A histidine, with a ring that can both pack and hydrogen-bond, sits midway along a helical stretch of the target, the lactose-specific IIa component of a PTS system from Bacillota. The binder is a nanobody, numbered sequentially along its chain and not by an antibody scheme. Every structure here is a prediction, and every statement about binding is drawn from those predictions, with nothing measured.

Target sequence: MEELMLEAFKIISEAGNASASFLKAVAAAENECFEEAEVQLHTGNESLVAAHQLQTRLLQKEASGCVSEYSLIMVHAQDHLMDAILLKDMANSIIKLNRKVAALTEAVQLQN

Starting nanobody: EVQLVESGGGLVQAGGSLRLSCVASGITFDNYDMAWYRQPPGNERDWVATIVGGDKFYADSVKGRFTVSRDNAKNTLYLQMNSLEPEDTATYYCWDILRNIWGQGTLVTVSS

Predicted complex (target, then binder):
């Protein structure tokens, strides 16, 4: 069996874990649970770092060998990784926006 | 056109400190994840540290001794290395994860 294929699937799995954590961070921020949102952001970032390390090891192994069959699964793994990175950036922006809304809402209530 | 240039390497005695810099040209660092890797003589590149958003992650071998940081206004990534050991001897590389760009490396030699 292709150990390289299994490692590509591990990249996909870690990227999926990151995406799930980033979505949980957004949901927490929407409920004004900002400490939980930061925990979920950190958890997602751990999964991203793990995925990047796997990607780097795989690229080092590929430099010494055949790439033809392996490159299609790596493209798929890269797609999932790029999706998780985009979701991280969107989650950070949404969380910042929710913090601003929470602060403005409190300021308006105090003025009344 | 897009380049990463590491600097700050050199010869240092065990227990000493060095600060490495990685300056980007042709791009802006804002919102991009960066990493430090090192390649000991005759070995593969090993992960050292990663900065993702506001989070910092470290290999177990450098935790508590190394600190990664970023100055987006200067387009510079830093690695503060304290309590250096001979096992830290390596060529250190910075990596722009999203763009998959590596610098040329800076040599750190830690003597006993």
């Amino acid at each position: 069996m292709e150990e390289l294929m299994l490692e590509a699937f591990k990249i996909i799995s870690e990227a999926g874990n990151a995406s799930a954590s980033f979505l949980k961070a957004v949901a927490a921020a929407e409920n004004e649970c900002f400490e939980e949102a930061e925990v979920q952001l950190h958890t997602g970032n751990e999964s991203l770092v793990a995925a990047h390390q796997l990607q780097t090891r795989l690229l080092q192994k590929e430099a010494s060998g055949c790439v033809s069959e392996y490159s299609l699964i790596m493209v798929h793994a890269q797609d999932h990784l790029m999706d998780a990175i985009l979701l991280k950036d969107m989650a950070n922006s949404i969380i910042k926006l929710n913090r601003k809304v929470a602060a403005l809402t409190e300021a308006v209530q105090l003025q009344n | 056109e897009v380049q990463l240039v590491e600097s700050g390497g050199g010869l240092v005695q065990a227990g000493g400190s060095l600060r490495l810099s990685c300056v980007a040209s042709g791009i802006t660092f804002d919102n991009y994840d960066m990493a430090w890797y090192r390649q000991p003589p005759g070995n593969e590149r090993d992960w050292v540290a990663t900065i993702v958003g506001g989070d910092k992650f470290y290999a177990d071998s450098v935790k508590g001794r190394f600190t990664v940081s970023r100055d987006n206004a200067k387009n510079t990534l830093y690695l503060q290395m304290n309590s250096l050991e001979p096992e830290d001897t390596a060529t250190y590389y910075c990596w722009d994860i999203l763009r998959n760009i590596w610098g040329q490396g800076t040599l750190v030699t830690v003597s006993s």

The starting design has no reliably predicted position on the target. Each trial edits the incumbent, the best design up to that point, and is compared with it.

Trial 1 makes N100L in CDR3, and predicted binding is stronger. The nanobody now settles into a defined pose, with its Leu100 just grazing the target's Leu59. A nonpolar carbon chain plausibly suits that neighbor better than a short amide, though so light a touch hardly explains the whole change. Leu100 is carried forward.

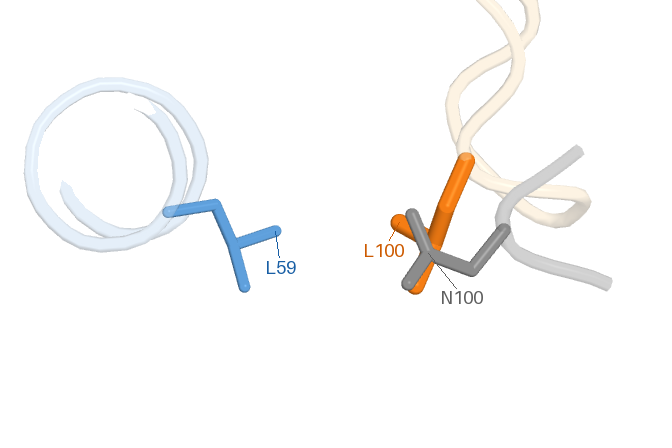
N100L beside the target's Leu59, with the old side chain in gray, the new one in orange and the target's residues in blue. In every panel, a dashed line is a polar contact in that particular model; the text counts only contacts that most of the models share.

In trial 2, D55N in CDR2 sends computed binding far down. The incumbent's Asp55 hydrogen-bonds to the target's His42 and Asn45 and packs against His42, whereas the variant has no dependable pose. Asparagine keeps the shape but loses the charge and trades an acceptor oxygen for a donor group, which suggests that the carboxylate itself matters.

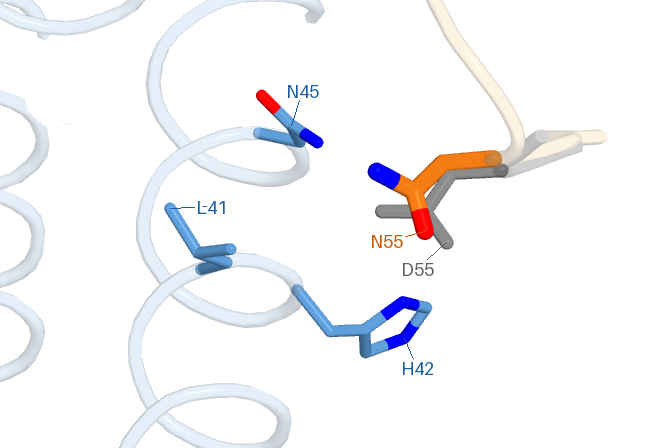
D55N laid onto the earlier design's pose, with the target's Leu41, His42 and Asn45.

Trial 3, T50G+F57V in CDR2, is strongly disfavored by the calculation. The binder's Thr50 rests on the target's Val49, and its Phe57 lies across His42, Asn45, Glu46 and Val49. Shrinking both probably strips cover from this face of the helix, and the pose becomes uncertain. The two effects cannot be separated.

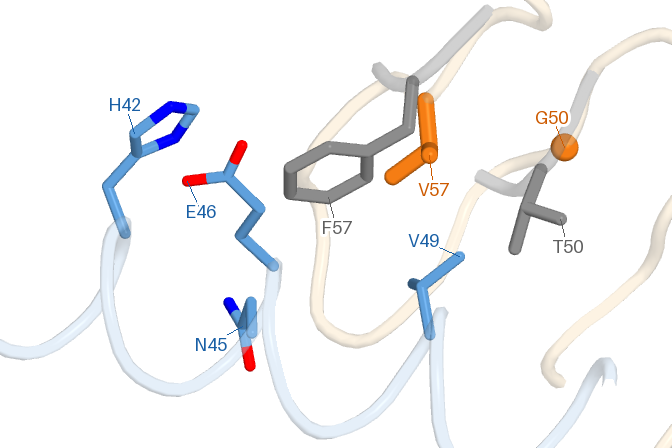
T50G+F57V laid onto the earlier design's pose, with the target's His42, Asn45, Glu46 and Val49.

With D55S+F57W in trial 4, again in CDR2, predicted binding is much weaker. The carboxylate that bonds to the target's His42 and Asn45 becomes a short hydroxyl, and the ring packed beside it grows. No clear pose results, and either edit could be responsible.

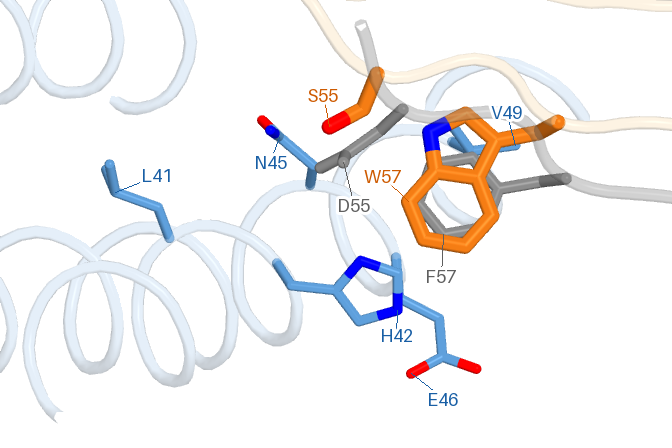
D55S+F57W near the target's Leu41, His42, Asn45, Glu46 and Val49.

Trial 5 places V52H in CDR2, and the variant is predicted to bind far more weakly. The binder's Val52 packs against the target's Asn45 and Lys88, while the histidine version cannot be placed with confidence. A wider, polar ring may fit poorly where a compact aliphatic group sits.

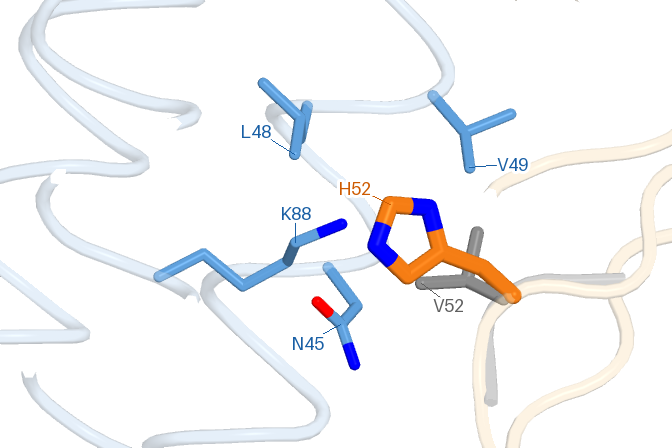
V52H laid onto the earlier design's pose, with the target's Asn45, Leu48, Val49 and Lys88.

Trial 6 tests F57W alone, and computed binding drops sharply. The phenyl ring's seat on the target's His42, Asn45, Glu46 and Val49 gives way to no settled pose, so being aromatic is not enough, and the larger indole is probably the wrong shape. Since this edit suffices for such a loss, trial 4 says little about serine at binder position 55.

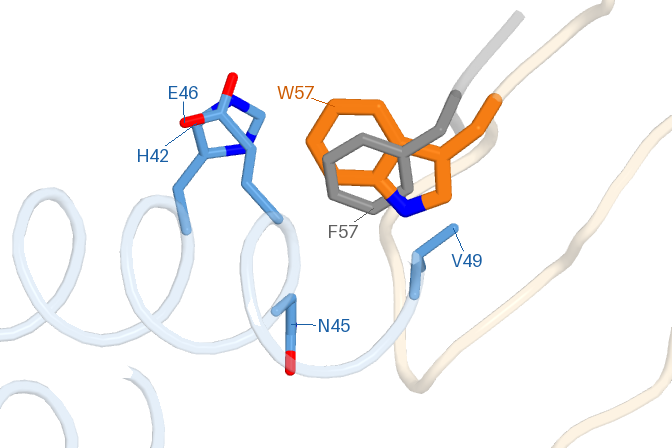
F57W near the target's His42, Asn45, Glu46 and Val49.

L98Y in CDR3, trial 7, leaves predicted binding about the same. The binder's Leu98 only brushes the target's Ile85, and tyrosine makes no lasting contact, so there seems to be little at stake here. The incumbent keeps leucine.

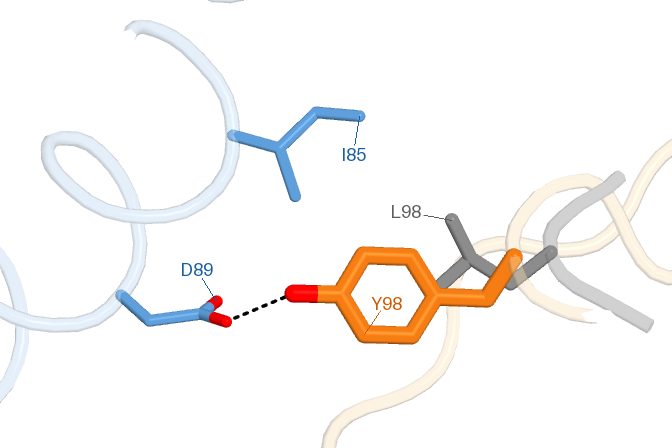
L98Y near the target's Ile85 and Asp89.

The calculation heavily disfavors D55L in trial 8. Leucine is roughly the size of aspartate, but its side chain cannot hydrogen-bond to the target's His42 or Asn45, and the pose is no longer well defined. Filling the space evidently does not replace the carboxylate.

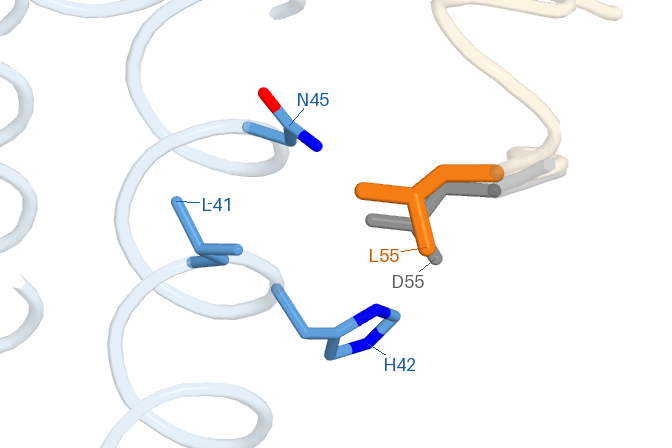
D55L laid onto the earlier design's pose, with the target's Leu41, His42 and Asn45.

Trial 9 combines V52S+F57S in CDR2, and computed binding goes down steeply. Small polar side chains replace both the valine against the target's Asn45 and Lys88 and the ring spanning His42, Asn45, Glu46 and Val49. Lost nonpolar packing is a likely reason that no reliable pose remains, though neither edit is isolated.

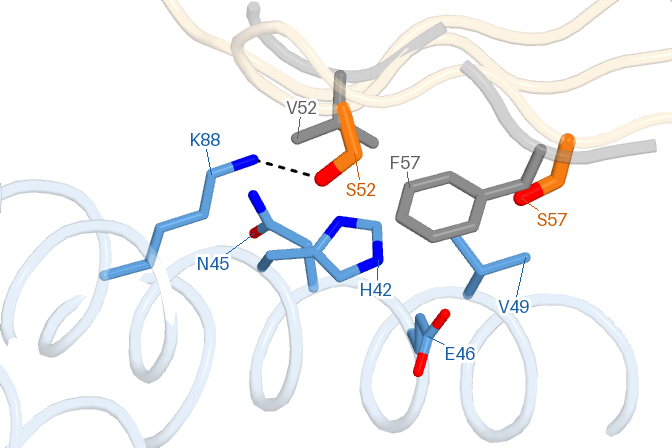
V52S+F57S near the target's His42, Asn45, Glu46, Val49 and Lys88.

For D33K in CDR1, trial 10, predicted binding is far weaker. The binder's Asp33 forms a salt bridge with the target's Lys88. Reversing the charge would set one positive group against another, a plausible reason that the variant finds no firm pose.

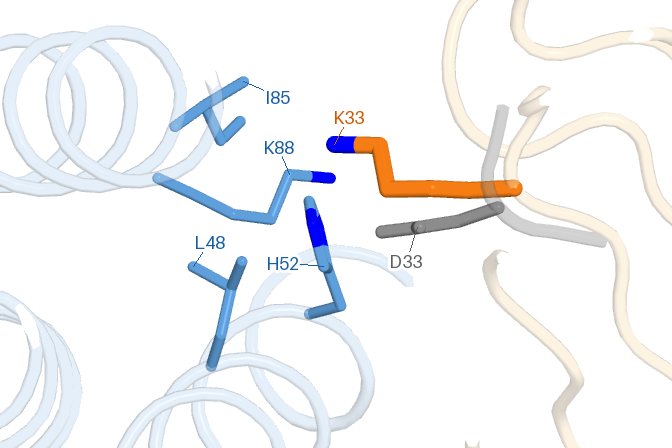
D33K laid onto the earlier design's pose, with the target's Leu48, His52, Ile85 and Lys88.

Trial 11 brings I97Y to CDR3, and the design is predicted to bind much more tightly. Both isoleucine and tyrosine pack on the target's His52, but a flat ring may meet the imidazole more fully. Elsewhere, the binder's Asp33 gains packing on that same histidine and its Val52 gains packing on the target's Val49, which suggests that the whole interface seats more closely. Tyr97 joins Leu100 in the incumbent.

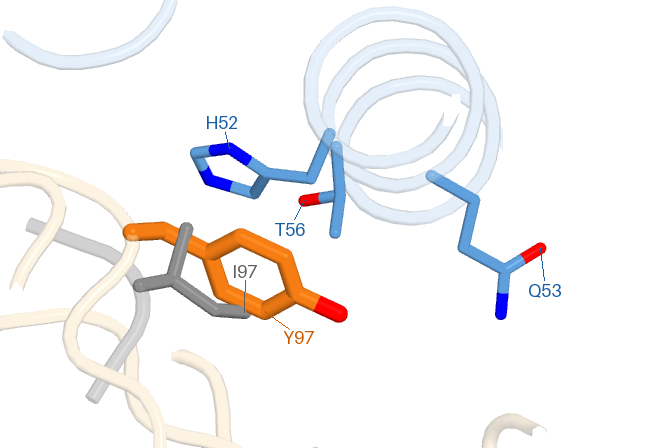
I97Y with the target's His52, Gln53 and Thr56.

In trial 12, D33S+T50S, spanning CDR1 and CDR2, lowers computed binding greatly. The incumbent's Asp33 now hydrogen-bonds to and packs on the target's His52 while pairing with Lys88, and its Thr50 still rests on Val49. The serines remove a charge and a methyl group, and either loss might account for the unresolved pose.

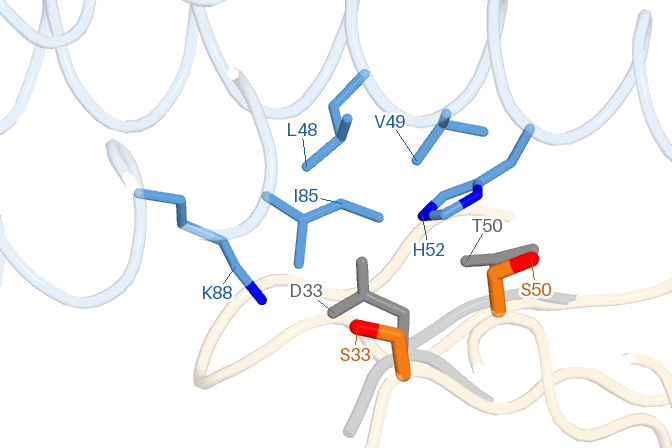
D33S+T50S laid onto the earlier design's pose, with the target's Leu48, Val49, His52, Ile85 and Lys88.

Trial 13, D33E+T50R, is also strongly disfavored by the calculation. Glutamate keeps the negative charge but may overreach the target's His52 and Lys88, while arginine puts a long, charged chain where threonine meets Val49. There is no trustworthy pose, and the pairing leaves open whether glutamate alone would be tolerated.

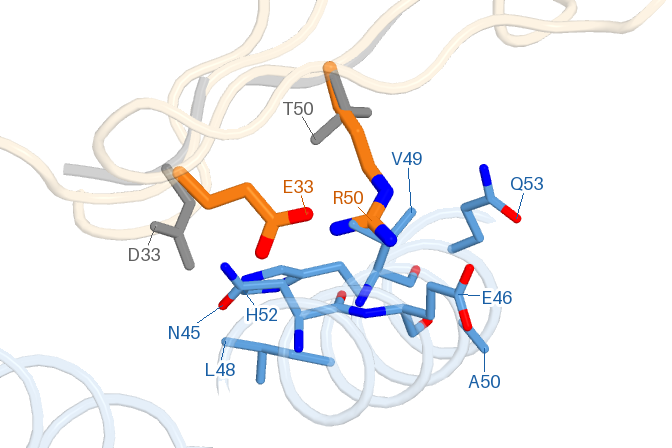
D33E+T50R laid onto the earlier design's pose, with the target's Asn45, Glu46, Leu48, Val49, Ala50, His52 and Gln53.

With D33H+Y97T in trial 14, predicted binding is much weaker. The edits change CDR1 and CDR3 side chains that both meet the target's His52, and they remove the acidic partner of its Lys88. The variant has no clear pose, and the blame cannot be divided.

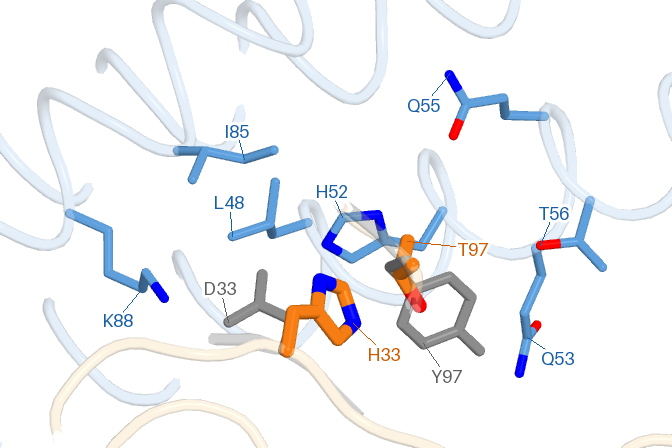
D33H+Y97T laid onto the earlier design's pose, with the target's Leu48, His52, Gln53, Gln55, Thr56, Ile85 and Lys88.

Trial 15 makes V52I, and computed binding is essentially unchanged. Isoleucine preserves valine's packing on the target's Asn45, Val49 and Lys88 and also reaches Leu48, to no evident benefit. Set beside the histidine result, this suggests a preference for branched aliphatic side chains. Valine stays.

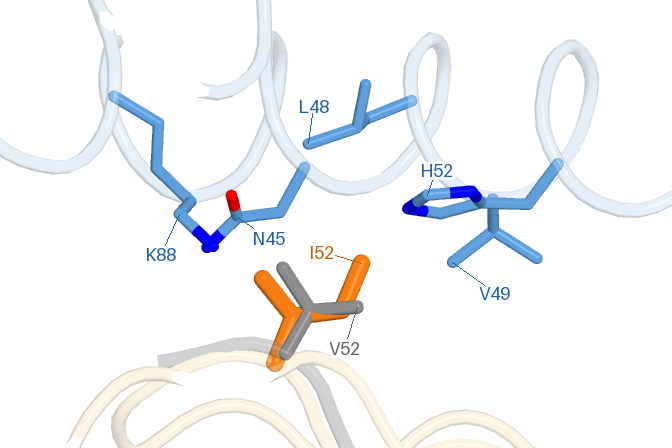
V52I with the target's Asn45, Leu48, Val49, His52 and Lys88.

Trial 16 repeats D55N with Tyr97 in place, and the variant is predicted to bind far more weakly. Here the binder's Asp55 both bonds to and packs on the target's His42 and Asn45. The amide again yields no dependable pose, so the gain in CDR3 does not appear to cover for it.

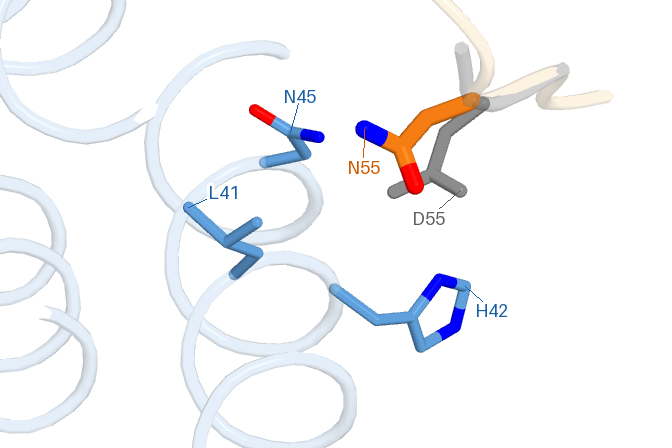
D55N laid onto the earlier design's pose, beside the target's Leu41, His42 and Asn45.

G53S+L98V, trial 17, is favored by the calculation. In CDR2, Gly53 has no steady contact, while serine hydrogen-bonds to the target's Asn92. In CDR3, Leu98 is by now just grazing the target's Met82, and valine holds no lasting contact. The binder's Val52 also loses its packing on Val49. The new hydrogen bond is an attractive explanation, but neither edit is tested alone, and both are carried forward.

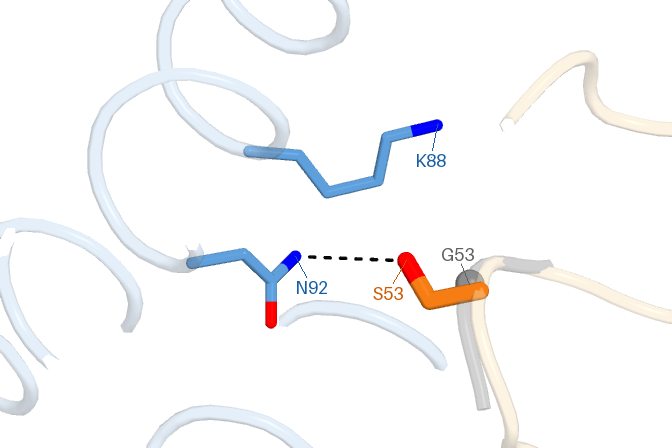
G53S with the target's Lys88 and Asn92.

Trial 18 applies D55N to this new incumbent, and computed binding falls a long way. The binder's Asp55 still hydrogen-bonds to the target's His42 and Asn45 and packs on Asn45, and with asparagine the pose is again uncertain. The same result in different backgrounds strengthens the case for the carboxylate.

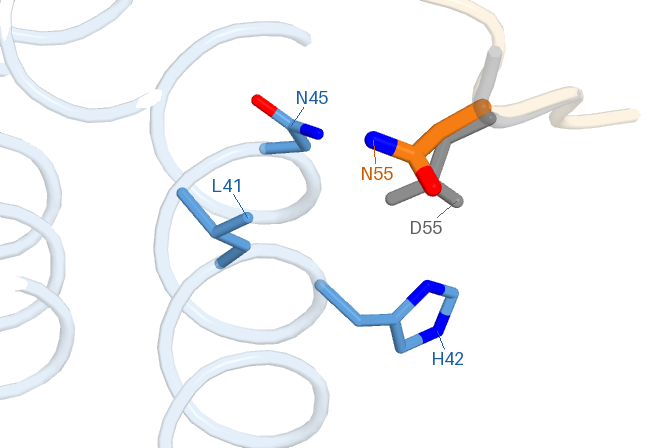
D55N overlaid on the earlier design's pose, near the target's Leu41, His42 and Asn45.

In trial 19, L100K leaves predicted binding roughly level. Leucine by now packs on the target's Leu59, and lysine keeps that packing, presumably through its carbon chain, while adding a hydrogen bond to Gln55. The added bond brings no clear gain, and the incumbent stands.

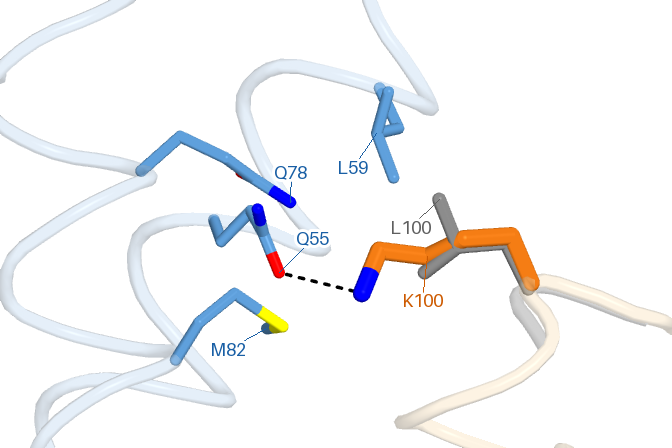
L100K with the target's Gln55, Leu59, Gln78 and Met82.

The best design overall is the one from trial 17, carrying G53S+I97Y+L98V+N100L. It has a confidently modelled interface and is predicted to bind much more tightly than the start.

Final nanobody: EVQLVESGGGLVQAGGSLRLSCVASGITFDNYDMAWYRQPPGNERDWVATIVSGDKFYADSVKGRFTVSRDNAKNTLYLQMNSLEPEDTATYYCWDYVRLIWGQGTLVTVSS

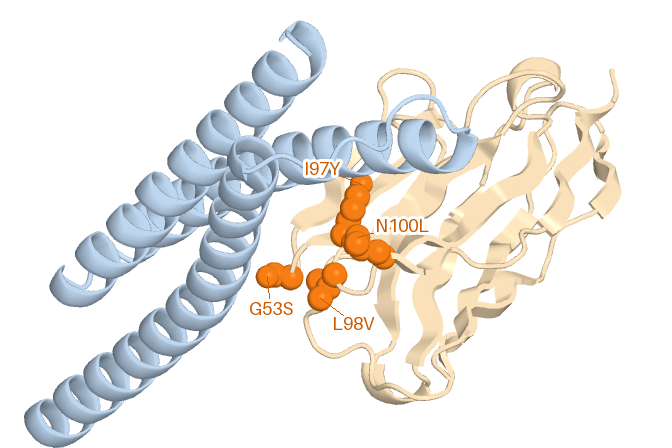
The whole final complex, with the target in pale blue, the binder in pale orange and the side chains that differ from the start as orange spheres.

On this target, the predictions favor a binder that lies along the helix from His42 to Gln60 and reaches across to Lys88 and Asn92. They favor aspartate at binder position 55, facing the target's His42 and Asn45, and at 33, bridging its His52 and Lys88. The target's His52 is best served by tyrosine at binder position 97, and the surface from His42 to Val49 by phenylalanine at 57. Binder position 52 takes valine or isoleucine, and 100 takes leucine or lysine, each with a carbon chain that can reach the target's Leu59. Thr50 and Ser53 on the binder are worth keeping, though the evidence for each comes from paired edits, and position 98 appears permissive.

Other binder contacts in the model go untested: Trp95 on the target's Thr56 and Leu59, and, from the framework, Tyr37 and Trp102 on Thr56, Trp47 on Gln53, and a backbone hydrogen bond from Arg45 to Gln60. The calculation argues against asparagine or leucine at binder position 55, lysine at 33, histidine at 52 and tryptophan at 57, and against paired edits that shrink Phe57 and a neighbor in CDR2.